# Redesigning a minibinder against ribosomal protein S8

The starting design was a 63-residue minibinder that laid two helices against archaeal 30S ribosomal protein S8. Nothing here was measured: all structures and binding effects are computational predictions.

Target: MLHDPLADAISAVRNAEKAGKRECTIGKNSKMIREVLARMQETGYIEKFEVADTARGGKIKVLLSGKINDCKVIVPRYFVKKDEYEQWEKQFLPASGVGILLVSTSKGLASHRDVRGKLGGALVAYVY

Starting binder: DEKEEELEYDEYMYNINRRALELLREEARKNGGKDKKYYRQLYEQIKEAIEEIEERMERRRKQ

Predicted complex (target, then binder):
């Protein structure tokens, strides 16, 4: 029933990385998708992203760095306490200090690295 | 419009936290009352997050 453009966007990035492409295009332009891409860029998993074709609602062009081994939305939406991110790192990420969990917090979408010990939230996606 | 995008973003984040709350209730029920303090602490944090997002959305709708 529900179509999730974020899941589609993350799948497009993952598939392009697996294919060894330098870039991919996401056909949906939304703030949620841009916020996810921004967190990936800040941590070096993508090089950059740009909004294009704004006259037709916009597309997002993502420049890939080749550093993503896997990325996927997390379903179901587990909630994580501010001081218990470690158990969720072990479940979704390959090693201590490797990768990020994207978390829906009261203050917006954040990487777990920025909010551990400060804010809890619902898990959205992982990238490593 | 920037205000419309901010509201859509907050609504998406709200729905994610609501789904997390529903999952937590289901997990607590299946756990048969074990670890009640742990689940209560999680409920409290989720409810605080949801309330803060709701307040932000309400302020934007009134602008």
């Amino acid at each position: 029933m529900l179509h999730d453009p974020l899941a589609d966007a993350i799948s497009a990035v993952r598939n392009a990385e697996k294919a060894g492409k330098r870039e991919c295009t996401i056909g949906k332009n939304s703030k949620m998708i841009r916020e996810v891409l921004a967190r990936m860029q800040e941590t070096g998993y993508i090089e950059k992203f740009e909004v294009a074709d704004t006259a037709r609602g916009g597309k997002i062009k993502v420049l890939l760095s080749g550093k993503i081994n896997d990325c996927k939305v997390i379903v179901p939406r587990y909630f994580v306490k501010k001081d218990e991110y470690e158990q969720w790192e072990k479940q979704f990420l390959p090693a201590s200090g490797v990768g990020i969990l994207l978390v829906s917090t009261s203050k917006g979408l954040a990487s777990h690295r920025d909010v551990r010990g400060k804010l809890g939230g619902a898990l959205v996606a992982y990238v490593y | 419009d920037e205000k419309e995008e901010e509201l859509e973003y907050d609504e998406y984040m709200y729905n994610i936290n609501r789904r997390a709350l529903e999952l937590l209730r289901e997990e607590a029920r299946k756990n048969g009352g074990k670890d009640k303090k742990y689940y209560r602490q999680l409920y409290e944090q989720i409810k605080e997050a949801i309330e803060e997002i709701e307040e932000r959305m309400e302020r934007r709708r009134k602008q």

The binder's first helix ran from the target's K31, M32 and R34, across the strand residues S104 and L109, to the loop carrying R77 and Y78. Its second helix met the target's F79, K81, S106 and K107. Each round mutated the best design so far, the incumbent, and was compared with it.

## Round 1: M to I at position 13

My read on this mutation was a probable gain in affinity. In the first helix, M13 had packed against the target's M32, S104, G108 and L109. Isoleucine kept all but L109, while the binder's Y38 lost its packing on K81. The contacts don't explain the gain, though a less flexible hydrophobic side chain may cost less to hold in place. I13 was carried forward.

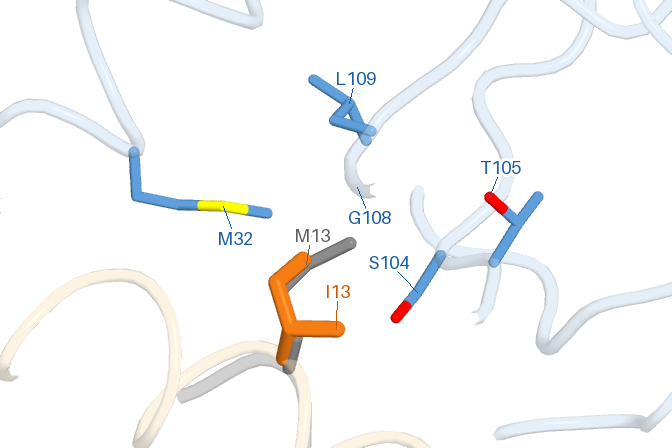
M to I at position 13 beside the target's M32, S104, G108 and L109, with the old side chain gray, the new one orange and target residues blue. Only one of the repeated predictions is pictured each time, with dashes for its possible hydrogen bonds; the discussion ignores those that don't recur across predictions.

## Round 2: L to G at position 23

This binder was predicted to underperform the incumbent badly. L23, in the first helix, had rested on the target's P76 and Y78, and the variant had no reliable pose. Glycine removes that nonpolar contact and tends to destabilize helices, either of which could have mattered.

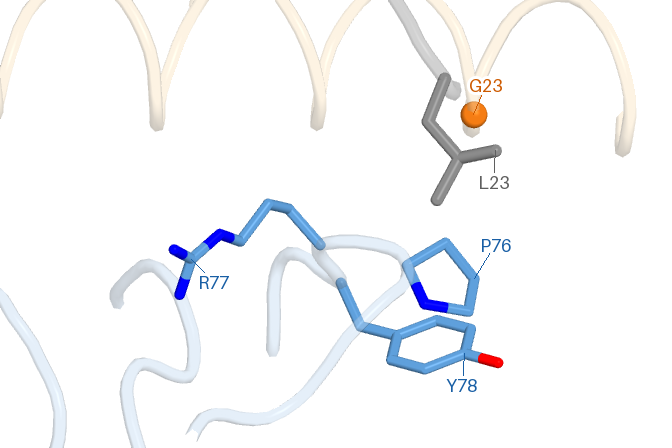
L to G at position 23, near the target's P76, R77 and Y78.

## Round 3: E to D at position 5, A to E at 20, E to Y at 27

This variant was modelled as a much weaker binder. Along the first helix, E5 had formed a salt bridge with the target's R34, A20 had sat against R77 and F79, and E27 had grazed Y78. No convincing complex emerged. Glutamate might have crowded the space alanine occupied, but no single mutation can be blamed.

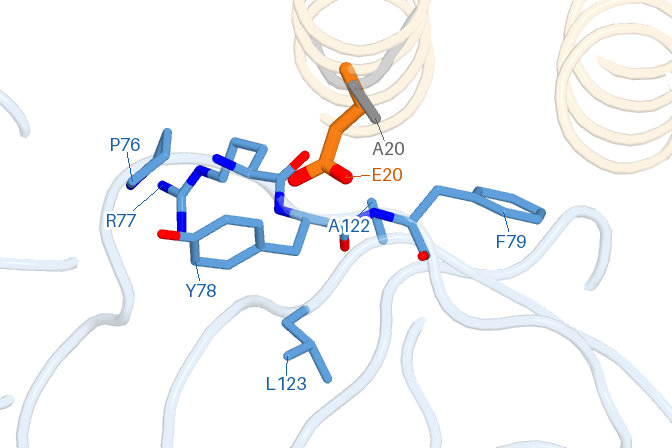
A to E at position 20, laid onto the earlier design's pose near the target's R77 and F79.

## Round 4: Q to N at position 45, E to L at 52

This pair brought a large computed loss in affinity. In the second helix, Q45 had packed on the target's F79, while E52 had touched both S106 and K107, with a hydrogen bond to the serine and a salt bridge to the lysine. The variant could not be placed with confidence. Leucine cannot make those polar bonds and asparagine has less reach than glutamine, so either could have contributed.

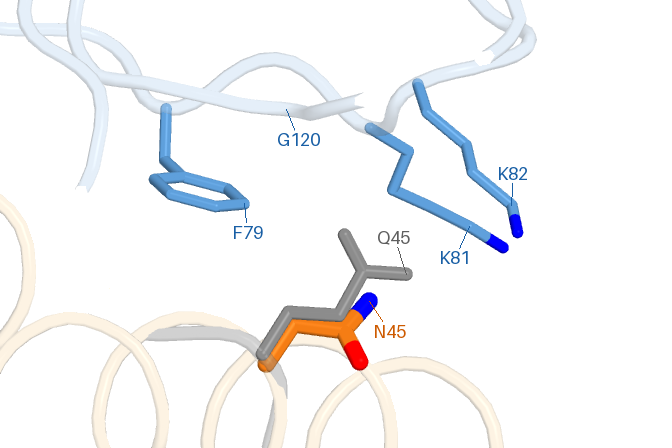
Q to N at position 45, laid onto the earlier design's pose near the target's F79 and K81.

## Round 5: E to D at positions 5 and 52

These mutations were predicted to be a major setback. The glutamates had paired with the target's R34 and K107 respectively, and shortening both left the pose uncertain. Aspartate preserves the charge, so reach may have mattered, though neither mutation was tested alone.

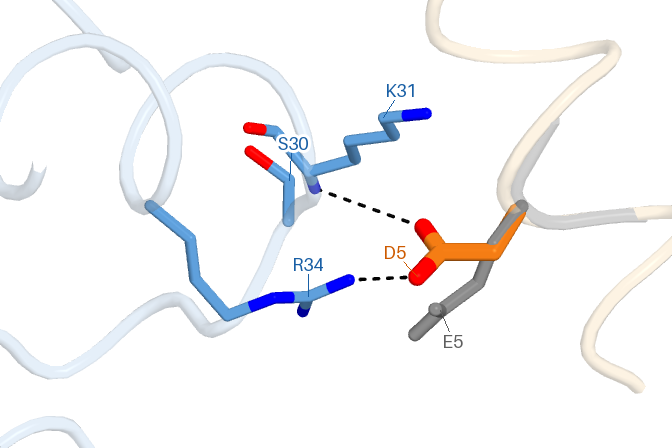
E to D at position 5, near the target's K31 and R34.

## Round 6: E to F at position 6

This variant was expected to bind far worse. E6, early in the first helix, had lain against the target's K31 and formed a salt bridge with it. With phenylalanine there was no dependable pose, plausibly because a bulky, uncharged ring had replaced the lysine's acidic partner.

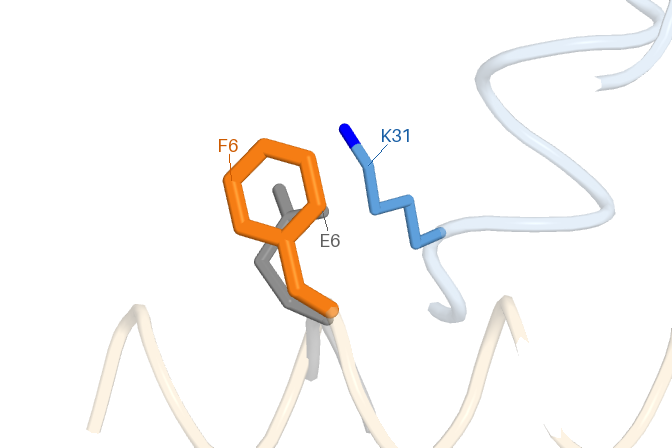
E to F at position 6, beside the target's K31.

## Round 7: Y to L at position 9

I read this mutation as a probable loss in affinity. Y9, in the first helix, had packed against the target's K31, M32, E35 and G108 and hydrogen-bonded to the backbone of L109. Leucine retained K31, M32 and E35 but lost G108 and the bond. The binder's E6 also lost its packing on K31, Y12 its hydrogen bond to D4, and I13 its contact with M32, suggesting that tyrosine helped seat its neighbors.

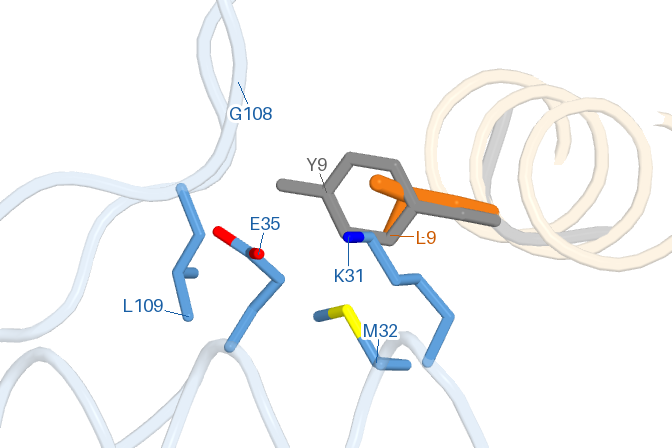
Y to L at position 9, among the target's K31, M32, E35, G108 and L109.

## Round 8: Y to F at position 9, I to E at 13

This binder fell far short of the incumbent in the predictions, with no trustworthy pose. Phenylalanine lacks the hydroxyl that presumably bonded to the target's L109 backbone, and glutamate put a charge where I13 had packed on M32, S104 and G108. This round could not separate the effects.

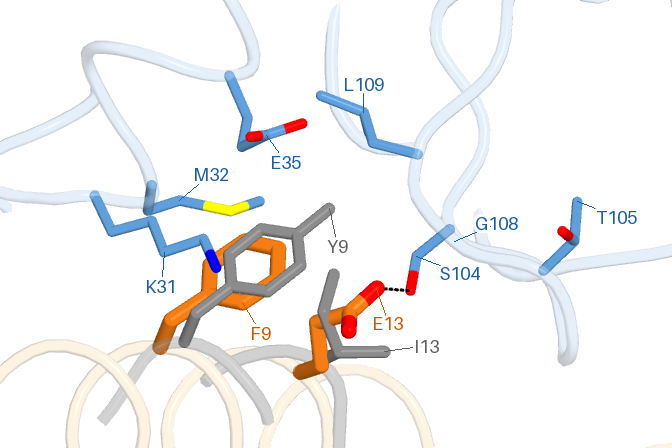
Y to F at position 9 and I to E at 13, near the target's M32, S104, G108 and L109.

## Round 9: I to R at position 13

The arginine variant was a much weaker predicted binder. Isoleucine's fit against the target's M32, S104 and G108 gave way to an unresolved pose. A long, charged side chain probably suited this close packing site poorly.

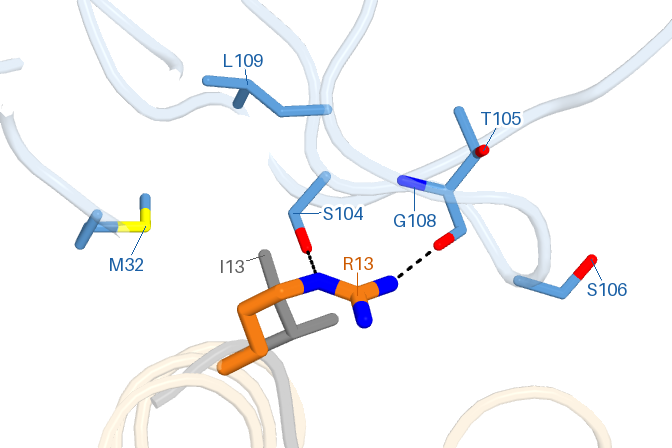
I to R at position 13, near the target's M32, S104 and G108.

## Round 10: Y to F at position 9

Alone, this mutation gave a large predicted loss in affinity and no reliable pose, so it could have accounted for round 8 by itself. Both replacements for Y9 lacked its hydroxyl, pointing to the hydrogen bond with the target's L109 backbone as important. Why phenylalanine fared worse than leucine remained unexplained.

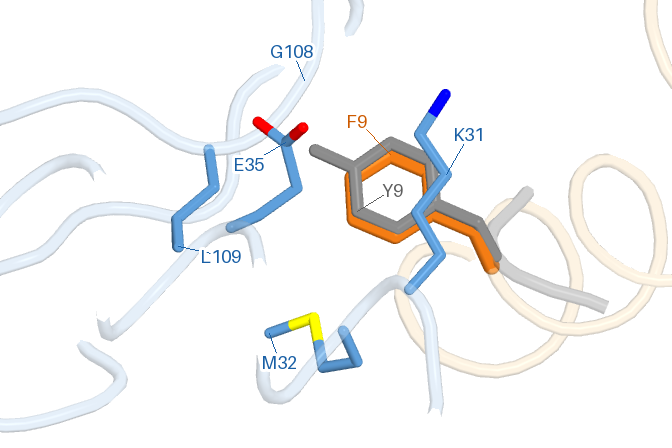
Y to F at position 9, near the target's M32, G108 and L109.

## Round 11: R to Q at position 19, I to V at 46

This pair was a predicted improvement. Q19, in the first helix, packed on the target's R77 as arginine had, and V46, in the second, kept isoleucine's contact with F79. Removing a positive charge beside R77 may have eased repulsion, but the credit could not be divided. Both mutations joined the incumbent.

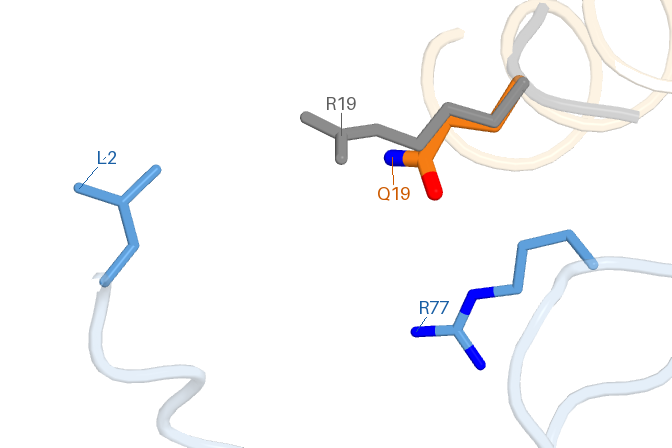
R to Q at position 19, near the target's L2 and R77.

## Round 12: Q to E at position 45

This variant was modelled to bind better. Glutamate kept glutamine's packing on the target's F79 and also met K81, while the binder's I13 gained a backbone hydrogen bond to S104. A negative charge near the lysine plausibly helped, although no salt bridge appeared. E45 was kept.

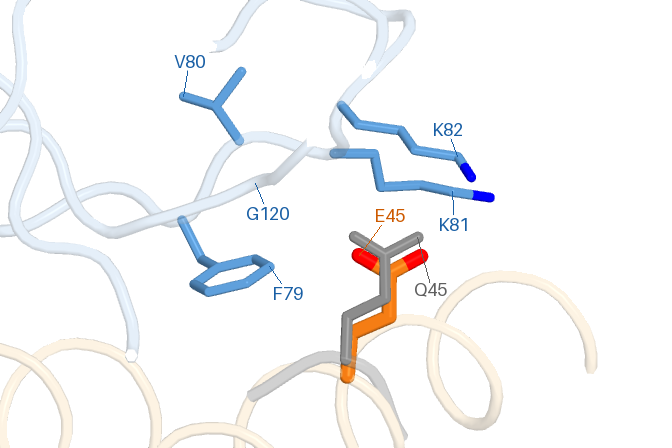
Q to E at position 45, near the target's F79, K81 and K82.

## Round 13: E to D at position 6

The predictions suggested no real difference here. Aspartate preserved the salt bridge with the target's K31 but stopped packing against it, and the binder's Y12 lost contact with the target's L6. Taken with round 6, this suggested that charge mattered more than length here. The incumbent retained E6.

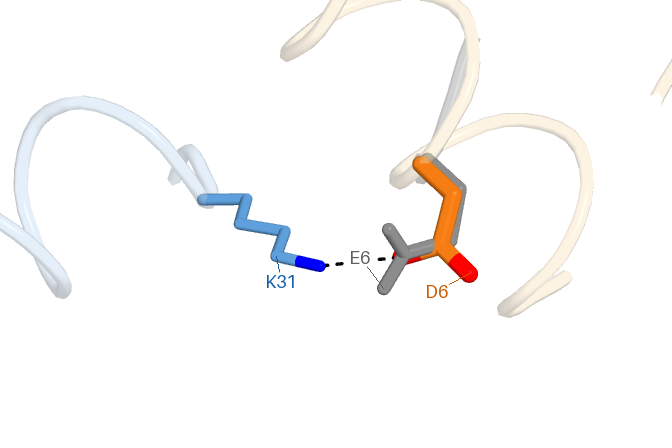
E to D at position 6, beside the target's K31.

## Round 14: Y to D at position 12

This binder was predicted to outperform the incumbent. Y12, in the first helix, had hydrogen-bonded to the target's D4 and packed on L6 and M32, whereas aspartate touched only M32. The contacts offer no reason for the gain, but the ring appeared dispensable. D12 went forward.

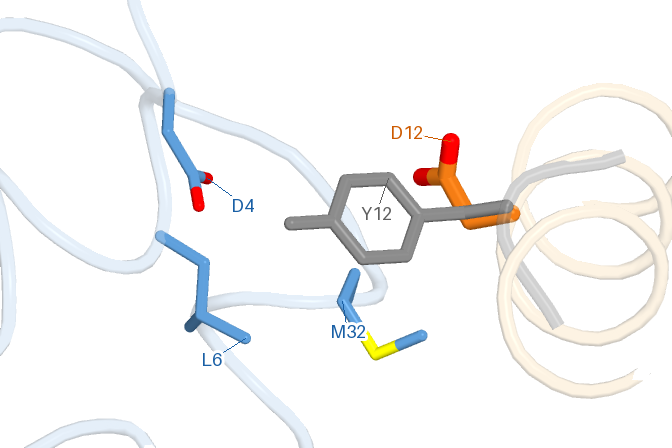
Y to D at position 12, near the target's D4, L6 and M32.

## Round 15: Y to K at position 14, E to Q at 27, R to K at 40

This variant was a stronger predicted binder. Positions 14 and 27 in the first helix and 40 in the second made no steady target contact afterward, and only E27 had brushed the target before, at Y78. Elsewhere, the binder's I13 stopped packing on S104, A20 left F79, and Q41 lost its hydrogen bond to K81. None of this explains the gain or singles out a mutation. All three were adopted.

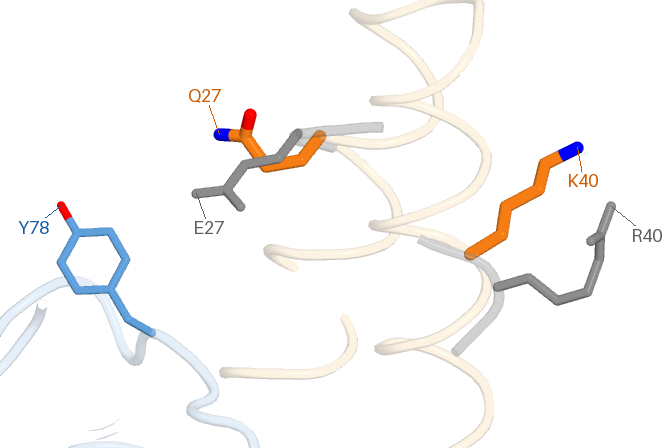
E to Q at position 27 and R to K at 40, with the target's Y78.

## Round 16: N to L at position 17

This mutation left computed affinity about the same. N17, in the first helix, had hydrogen-bonded to the target's S104, while leucine only skimmed F79, S104 and A122. Either the bond contributed little or light nonpolar contact compensated. N17 stayed.

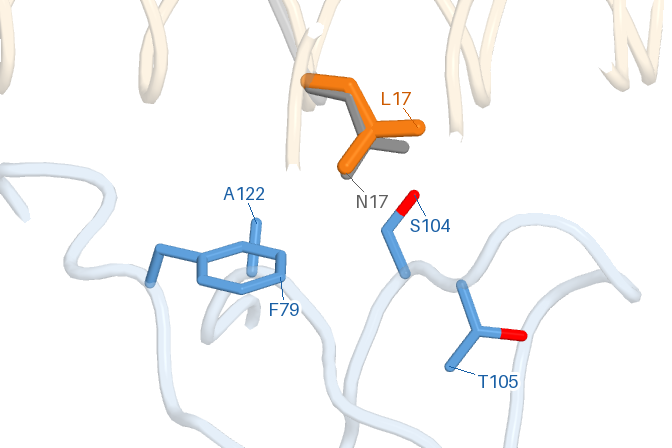
N to L at position 17, near the target's F79, S104 and A122.

## Round 17: I to T at position 53

This was likely a setback for predicted binding. I53, in the second helix, had packed against the target's S106, which threonine scarcely reached. The smaller, more polar side chain probably covered that loop less well, and I53 remained.

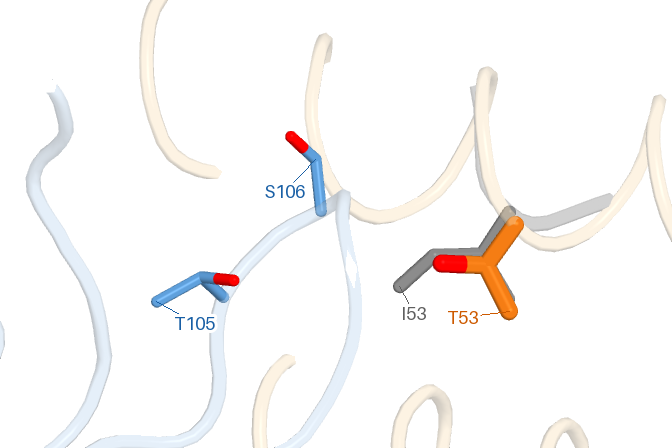
I to T at position 53, beside the target's T105 and S106.

## The final design

The best design came from round 15, with a confidently modelled interface and much better predicted binding than the start. It carried D12, I13, K14, Q19, Q27, K40, E45 and V46.

Final binder: DEKEEELEYDEDIKNINRQALELLREQARKNGGKDKKYYKQLYEEVKEAIEEIEERMERRRKQ

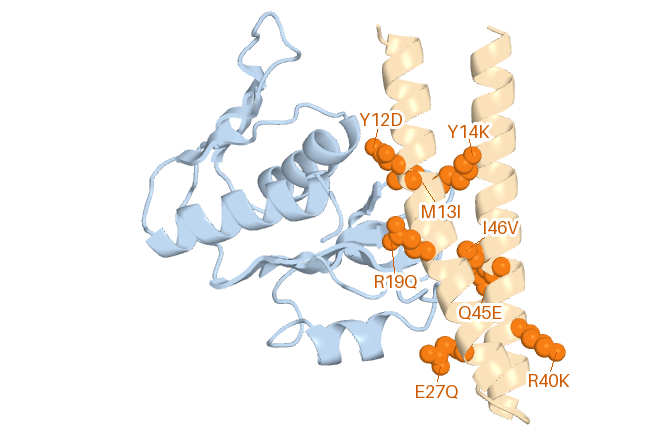
The final complex, with the target pale blue, the binder pale orange and side chains that differ from the start as orange spheres.

## What this target wants

On the binder's first helix, the predictions favor tyrosine at 9 to reach the target's L109 backbone, a compact hydrophobic side chain at 13 against M32 and G108, and leucine at 23 on P76 and Y78. Position 6 suits either acid opposite K31. Position 12 did better with aspartate than tyrosine, and 17 tolerated asparagine or leucine.

On the second helix, they favor glutamate at 45 near the target's F79 and K81, and isoleucine at 53 against S106. Evidence for the binder's E5, Q19, A20, V46 and E52 came only from combined mutations. Its I16, Y38, L42, A49 and R56 also touched the target but went untested.

The predictions argue against phenylalanine at 6, phenylalanine or leucine at 9, arginine at 13, glycine at 23, threonine at 53, and shortening the acids at 5 and 52 together.